Interviewer: How does a nanobody hold on to a patch where positively charged lysines and an arginine lie among proline, leucine and polar backbone groups? That is the problem posed by this site on the UPF0235 protein UF64_03575 from Rhodospirillales.

The target sequence is: MSDPAPVLRSEPSGVRLFVRLTPKASRNAIGDVMVDANGQEQLKVSVTAVPENGKANQALIKLLAKAAKCPKSLVRIVSGQTDRTKTLLIDGNPEELMAKISQLTGRTDI

The starting nanobody is: QWQLVESGGGLVQAGGSLRLSCTASGFILGLYGTGWYRQTAGNEREWVAFIDDDGDTYYADSVKGRFTISRDNAKNTVYLQMNSLKPEDTAVYYCATVKRDKRFSATYTIYWGQGTPVTVSS

Computed backbone of the complex, before any changes:
């Protein structure tokens, strides 16, 4: 048995967060962590915004930044811009961001 | 095109103050988020402070209460007021503005200044 790859990883300039985005949902919400078929943990996030023209991506960024109390301009999608499975980088102090974001995942022992 | 020029760095004794300036040309600074980063030799750039396009401000824990970021839109300039300086604040300070590509909405480019050195002696 092998542990899943963590949903949140420390980077030198911040943190890397793996997200599964559901657009056109009934509400904006940060959900539970799931594990994909490749053993990668992903934070489920739903937004009411449509997927077209980057609207869902903008809603994702705003929702996460507000919940984490970090600047929305420092949340960027580095892969999966047109995919529901996304990798985000959040710039800032890595230790501070790991603590803040872990609270959103319900994971404090990653 | 888009340029950022830092100024105001120098040598100061511990406990002193400096004000760094970051002046933009080629774009309207207040339409974007801008922040300060610092770097010592052999290390990654460390985030210090950020003022977002809506004017909200954010600080690294190591500088909270000592540093203040502000923006003057009429001068197209962002400032970092650094008080109660410590030797560990010694670094090259870089200004950076984040431009989001509207057609790709979640993709963006970071524009960096050239840096201004700050030395805090004990």
């Amino acid at each position: 048995m092998s542990d899943p790859a963590p949903v949140l990883r420390s980077e030198p300039s911040g943190v890397r967060l793996f997200v599964r985005l559901t657009p056109k949902a009934s509400r904006n919400a940060i959900g539970d962590v799931m594990v994909d078929a490749n053993g990668q943990e992903q934070l489920k996030v739903s937004v009411t915004a449509v997927p077209e023209n980057g609207k869902a991506n903008q809603a994702l960024i705003k929702l996460l930044a507000k919940a984490a109390k970090c600047p929305k301009s420092l949340v960027r999608i580095v892969s999966g811009q047109t995919d529901r499975t996304k990798t985000l980088l959040i710039d800032g102090n890595p230790e501070e961001l790991m603590a803040k974001i872990s609270q959103l995942t319900g994971r404090t022992d990653i | 095109q888009w340029q950022l020029v830092e100024s105001g760095g120098g040598l100061v004794q511990a406990g002193g103050s400096l004000r760094l300036s970051c002046t933009a040309s080629g774009f309207i600074l207040g339409l974007y988020g801008t922040g300060w980063y610092r770097q010592t030799a052999g290390n990654e750039r460390e985030w210090v402070a950020f003022i977002d396009d809506d004017g909200d401000t954010y600080y690294a824990d190591s500088v909270k209460g000592r540093f203040t970021i502000s923006r003057d839109n009429a001068k197209n300039t962002v400032y970092l007021q650094m008080n109660s300086l410590k030797p560990e604040d010694t670094a090259v300070y870089y200004c950076a503005t984040v431009k989001r590509d509207k057609r790709f909405s979640a993709t963006y480019t970071i524009y960096w200044g050239q840096g201004t050195p700050v030395t805090v002696s004990s």

Designer: It has to cover nonpolar surface while giving partners to polar groups that lose their water. All the structures and outcomes here are computed, so experiments might tell a different story.

With each chain numbered sequentially, rather than by an antibody scheme, the binder's CDR2 loop meets the target from Lys69 to Leu74. CDR3 reaches from that stretch toward target Arg76 and the helix bearing Gln58, and the framework adds contacts at target Pro12, Leu74, Gly92 and Glu96.

Interviewer: What happens on changing the binder's tyrosine 58 to phenylalanine, in CDR2?

Designer: The modelled interface improves, and the mutation is carried forward. Both rings lie against target Lys69, Cys70 and Pro71. The hydroxyl seems dispensable, although the unchanged contacts do not explain why removing it helps.

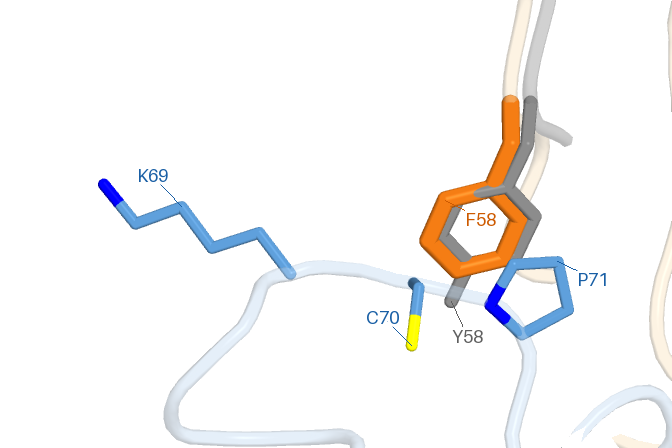
Binder tyrosine 58 to phenylalanine, with the old side chain in gray, the new one in orange and target Lys69, Cys70 and Pro71 in blue. Here and below, any dashes link polar atoms that lie close in one sampled model; the text counts only contacts that most of the models share.

Interviewer: And valine 98 to methionine, in CDR3?

Designer: That mutant ranks far lower than the best design so far. Valine only grazes target Ser73 and Leu74, and with methionine the binder cannot be placed reliably. The longer chain may lack room.

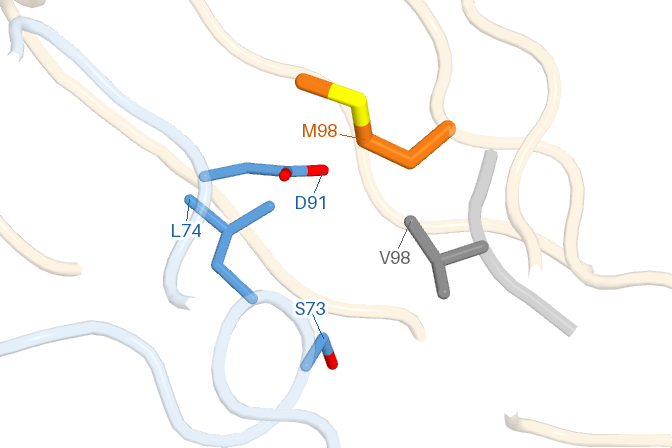
Binder valine 98 to methionine, with target Ser73, Leu74 and Asp91.

Interviewer: How about glycine 33 to threonine, in CDR1?

Designer: It is predicted to be very damaging. Glycine lightly touches target Ser73, while the mutant has no dependable binding pose. A branched side chain could crowd a spot that otherwise holds just a hydrogen.

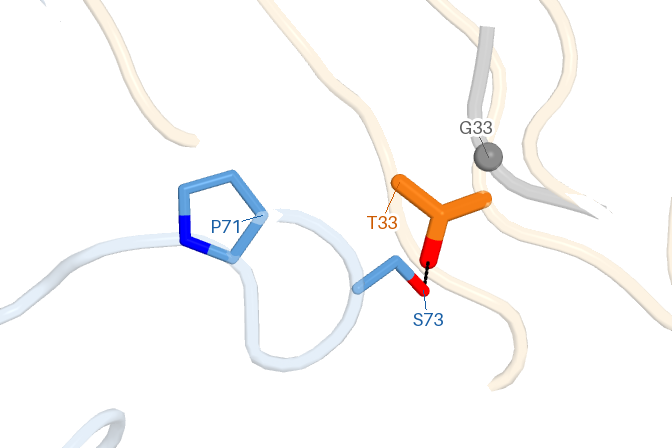
Binder glycine 33 to threonine, with target Pro71 and Ser73.

Interviewer: What does serine 105 to arginine do in CDR3?

Designer: It gives a much poorer predicted binder. Serine's faint contacts with target Ile77 and Gln81 give way to faint ones with Gly54 and Asn57. Arginine brings a charge without finding a partner, though these contacts hardly explain so large a drop.

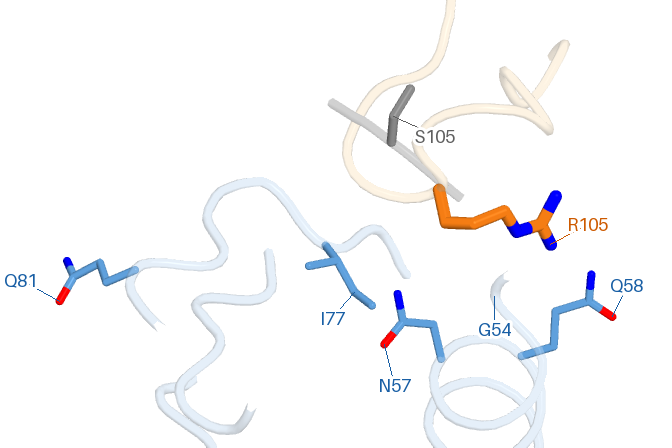
Binder serine 105 to arginine, with target Gly54, Asn57, Gln58, Ile77 and Gln81.

Interviewer: In CDR2, what comes of changing aspartate 52 to leucine?

Designer: The modelled interface deteriorates sharply. Aspartate rests on target Pro71, forms a salt bridge with Lys72, and hydrogen-bonds to the backbone of Lys72 and Ser73 as well as the Ser73 side chain. Leucine has a similar branched shape but can make none of those polar bonds, which probably explains why no convincing pose emerges.

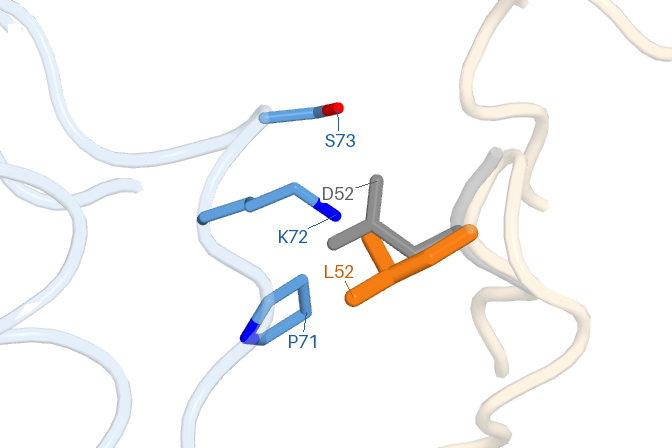
Binder aspartate 52 to leucine, overlaid on the earlier design's pose, with target Pro71, Lys72 and Ser73.

Interviewer: And alanine 106 to arginine, in CDR3?

Designer: This mutant ranks much lower. Alanine brushes target Ile77, Val78 and Gln81, whereas arginine leaves the binder's placement uncertain. Either bulk or charge could be responsible.

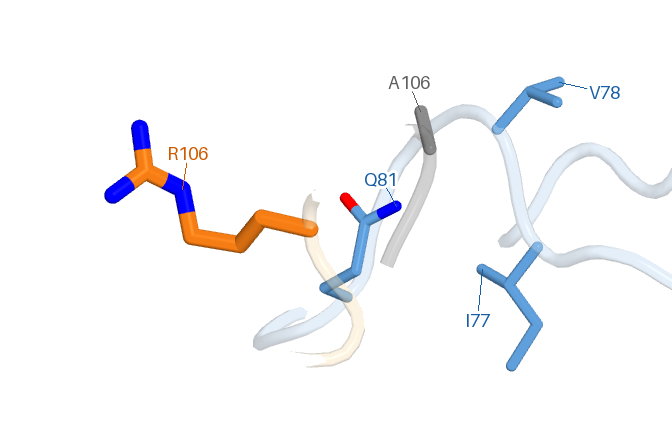
Binder alanine 106 to arginine, overlaid on the earlier design's pose, with target Ile77, Val78 and Gln81.

Interviewer: Back in CDR2, how does phenylalanine 58 to methionine fare?

Designer: It is a far poorer predicted binder, so phenylalanine stays. The ring covers target Lys69, Cys70 and Pro71, and methionine yields no trustworthy pose. Since tyrosine makes the same contacts as phenylalanine, I infer that a flat aromatic face suits this surface better than a flexible nonpolar chain.

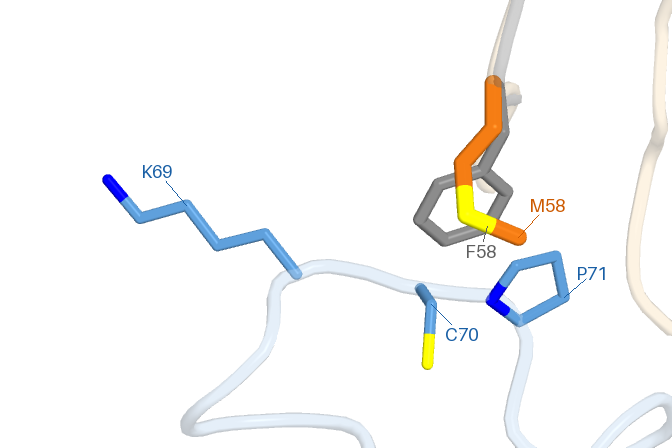
Binder phenylalanine 58 to methionine, overlaid on the earlier design's pose, with target Lys69, Cys70 and Pro71.

Interviewer: What about serine 105 to tyrosine, in CDR3?

Designer: That ranks higher and becomes the best design so far. Where serine skims target Ile77 and Gln81, tyrosine settles against Gly54 and the helix residues Gln58 and Ile61. Binder Phe104 also gains packing with target Gln81 and Thr82, while binder Arg100 loses a hydrogen bond to the Ser73 backbone. The broader packing apparently outweighs that loss.

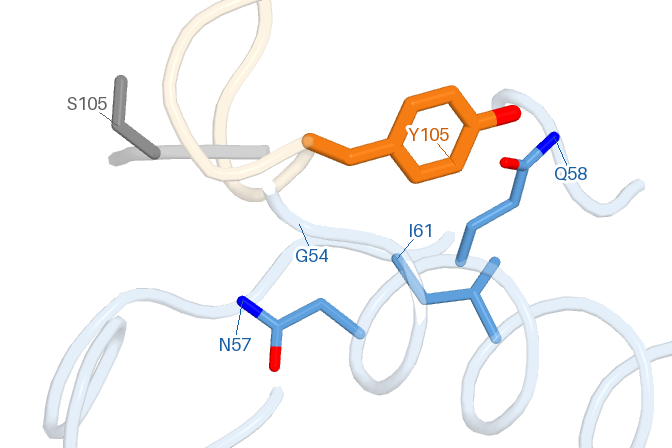
Binder serine 105 to tyrosine, with the old binder overlaid on the new pose beside target Gly54, Asn57, Gln58 and Ile61.

Interviewer: What follows from aspartate 53 to serine, in CDR2?

Designer: The mutation is predicted to be severely damaging. Aspartate forms a salt bridge with target Lys72, but neutral serine keeps no consistent contact. Hydrogen bonds also disappear from binder Asp52, Phe104 and Ala106 to the target's Ser73 backbone, Asn57 and Ile77, respectively. The charge pair may therefore help seat the whole binder.

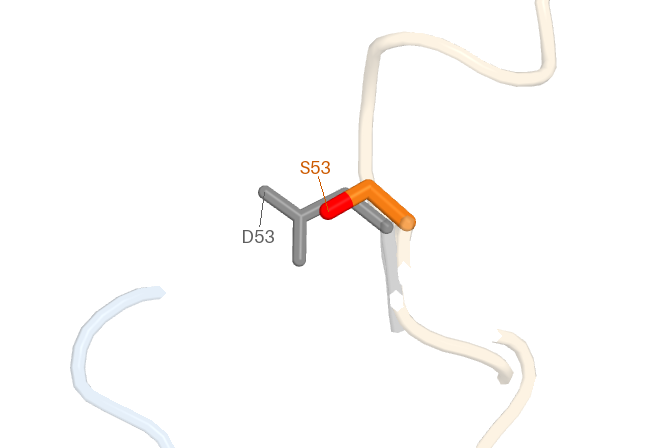
Binder aspartate 53 to serine, with no target residue near enough to be drawn.

Interviewer: And next door, aspartate 52 to glutamine?

Designer: It ranks far lower. Glutamine retains the packing on target Pro71 and the hydrogen bond to the Ser73 side chain, but loses the backbone bonds and the salt bridge. Binder Asp53 and Asp54 lose their bridges to target Lys72 too. Together with the leucine mutant, this suggests a need for a short, negatively charged side chain.

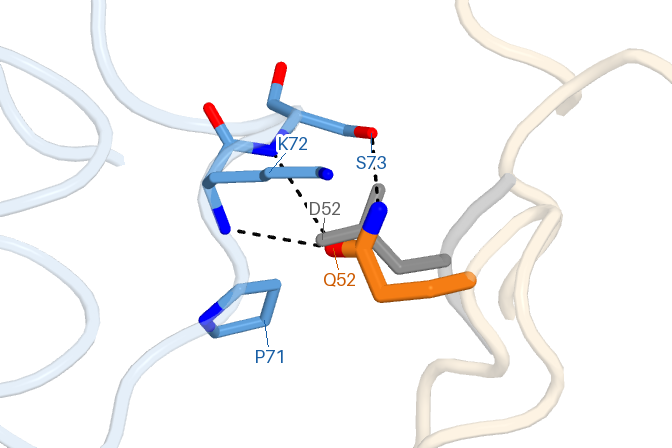
Binder aspartate 52 to glutamine, with target Pro71, Lys72 and Ser73.

Interviewer: How does tyrosine 105 to leucine compare, in CDR3?

Designer: The modelled interface deteriorates. Leucine still meets target Gln58 and Ile61, trades Gly54 for Asn57, and makes a backbone hydrogen bond with Ile77. However, binder Phe104 loses its hydrogen bond to target Asn57 and its packing on Thr82. Tyrosine may position the surrounding loop better.

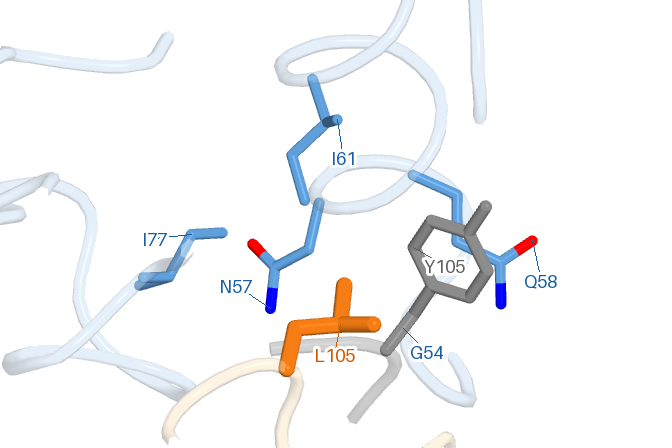
Binder tyrosine 105 to leucine, with target Gly54, Asn57, Gln58, Ile61 and Ile77.

Interviewer: And tyrosine 105 to glycine?

Designer: That is a poorer predicted binder, so tyrosine remains. Packing against target Gly54, Gln58 and Ile61 dwindles to glancing contact with Ile61, Arg76 and Ile77, and binder Phe104 comes away from target Gln81 and Thr82. Besides removing the ring, glycine may loosen the loop.

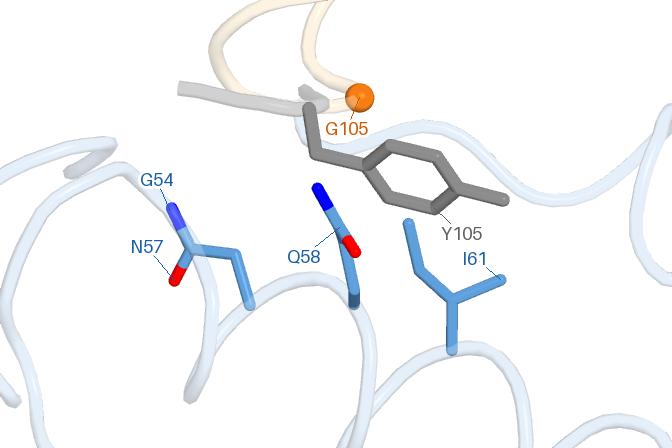
Binder tyrosine 105 to glycine, with target Gly54, Asn57, Gln58 and Ile61.

Interviewer: In CDR1, what does glycine 33 to leucine do?

Designer: The mutant ranks much lower. Leucine presses against target Pro71, Ser73 and Leu74, where glycine only just reaches Ser73, but binder Phe50 loses its packing on those same residues. The new contacts seem to come at the ring's expense. With threonine also disfavored, there appears to be little room here.

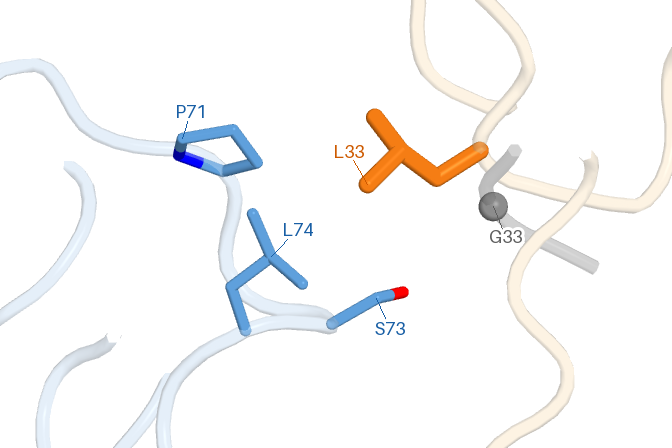
Binder glycine 33 to leucine, with target Pro71, Ser73 and Leu74.

Interviewer: What about alanine 106 to serine, in CDR3?

Designer: It is predicted to be damaging. Contact with target Gln81 persists, but the backbone hydrogen bond with Ile77 passes to binder Tyr105, which also gains a bond to target Gln58. Binder Lys64 comes near target Lys100, bringing like charges together. The shift or the repulsion might account for the decline.

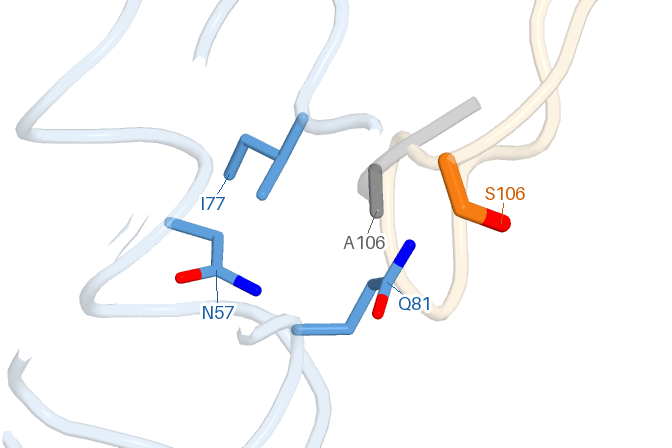
Binder alanine 106 to serine, with target Asn57, Ile77 and Gln81.

Interviewer: And tyrosine 108 to aspartate, in the same loop?

Designer: That is predicted to be advantageous, and it joins the best design so far. Tyrosine lies against target Ser73, Leu74 and Arg76 and hydrogen-bonds to Asp91, while aspartate keeps only the Arg76 contact. Binder Glu44 gains packing on target Pro12, and binder Arg100 regains its bond to the Ser73 backbone. Against that, binder Tyr105 leaves target Ile61, and binder Ala106 loses its backbone bond with Ile77. A negative charge may suit the neighborhood of Arg76, but no salt bridge is modelled, so the cause is uncertain.

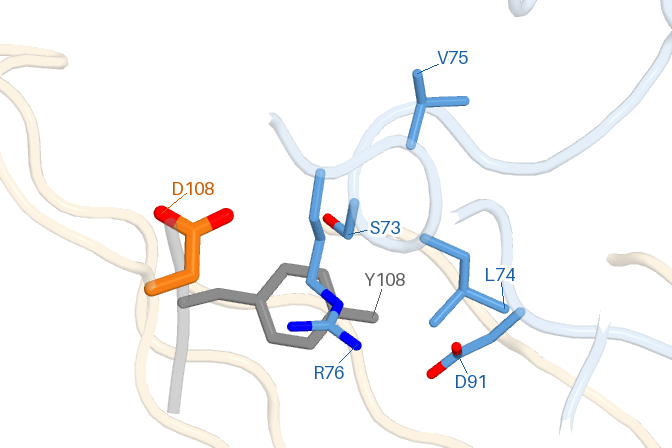
Binder tyrosine 108 to aspartate, with target Ser73, Leu74, Val75, Arg76 and Asp91.

Interviewer: Beside it, how does threonine 107 to serine fare?

Designer: It is predicted to be tolerated, ranking about the same, and is not carried forward. Threonine scarcely contacts target Gln81, while serine makes a backbone hydrogen bond with Ile77. The added bond brings no evident net gain.

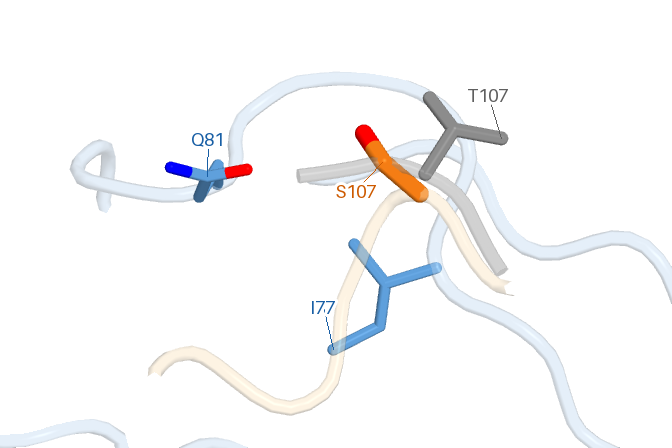
Binder threonine 107 to serine, with target Ile77 and Gln81.

Interviewer: What happens with arginine 100 to serine, also in CDR3?

Designer: The modelled interface deteriorates, so arginine stays. It leans on target Ser73 and hydrogen-bonds to the backbone of Lys72, Ser73 and Val75, whereas serine has no lasting contact. Arginine's long side chain can donate hydrogen bonds to backbone carbonyls that serine presumably cannot reach.

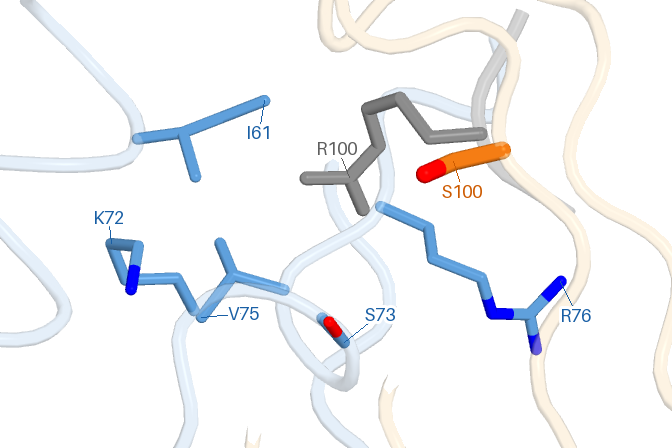
Binder arginine 100 to serine, with target Ile61, Lys72, Ser73, Val75 and Arg76.

Interviewer: Which design ranks highest overall?

Designer: The one combining tyrosine 58 to phenylalanine, serine 105 to tyrosine and tyrosine 108 to aspartate. It is a far better predicted binder than the start, and its interface is modelled with confidence.

Its sequence is: QWQLVESGGGLVQAGGSLRLSCTASGFILGLYGTGWYRQTAGNEREWVAFIDDDGDTFYADSVKGRFTISRDNAKNTVYLQMNSLKPEDTAVYYCATVKRDKRFYATDTIYWGQGTPVTVSS

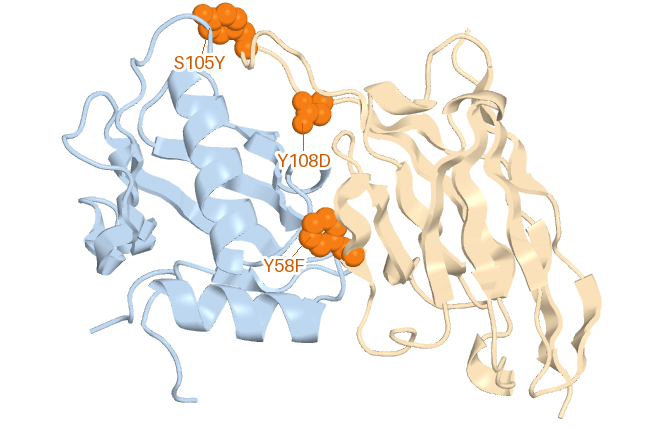
The whole final complex, with the target in pale blue, the binder in pale orange and the side chains that differ from the start as orange spheres.

Interviewer: So what does this target want from a binder?

Designer: The predictions favor an acidic cluster in CDR2, with Asp52, Asp53 and Asp54 around target Lys72 and Asp52 also bonding to the backbone. Beside it, the binder's aromatic Phe50 and Phe58 cover the surface around target Pro71. The case for Phe50 and Asp54 rests on contacts, since neither is mutated, as does that for framework Glu44, Trp47 and Asp61.

In CDR3, they favor the long Arg100 reaching the target backbone, aspartate at 108 beside target Arg76, and tyrosine at 105. That tyrosine may act partly through the loop's shape, because in the final complex it is binder Phe104 that lies against target Asn57, Gln58 and Ile61.

They argue against neutral replacements at binder positions 52 and 53, losing the ring at 58 or 105, shortening Arg100, and enlarging Gly33, Val98 or Ala106. On this target, a binder residue that makes little contact may still have no room to grow.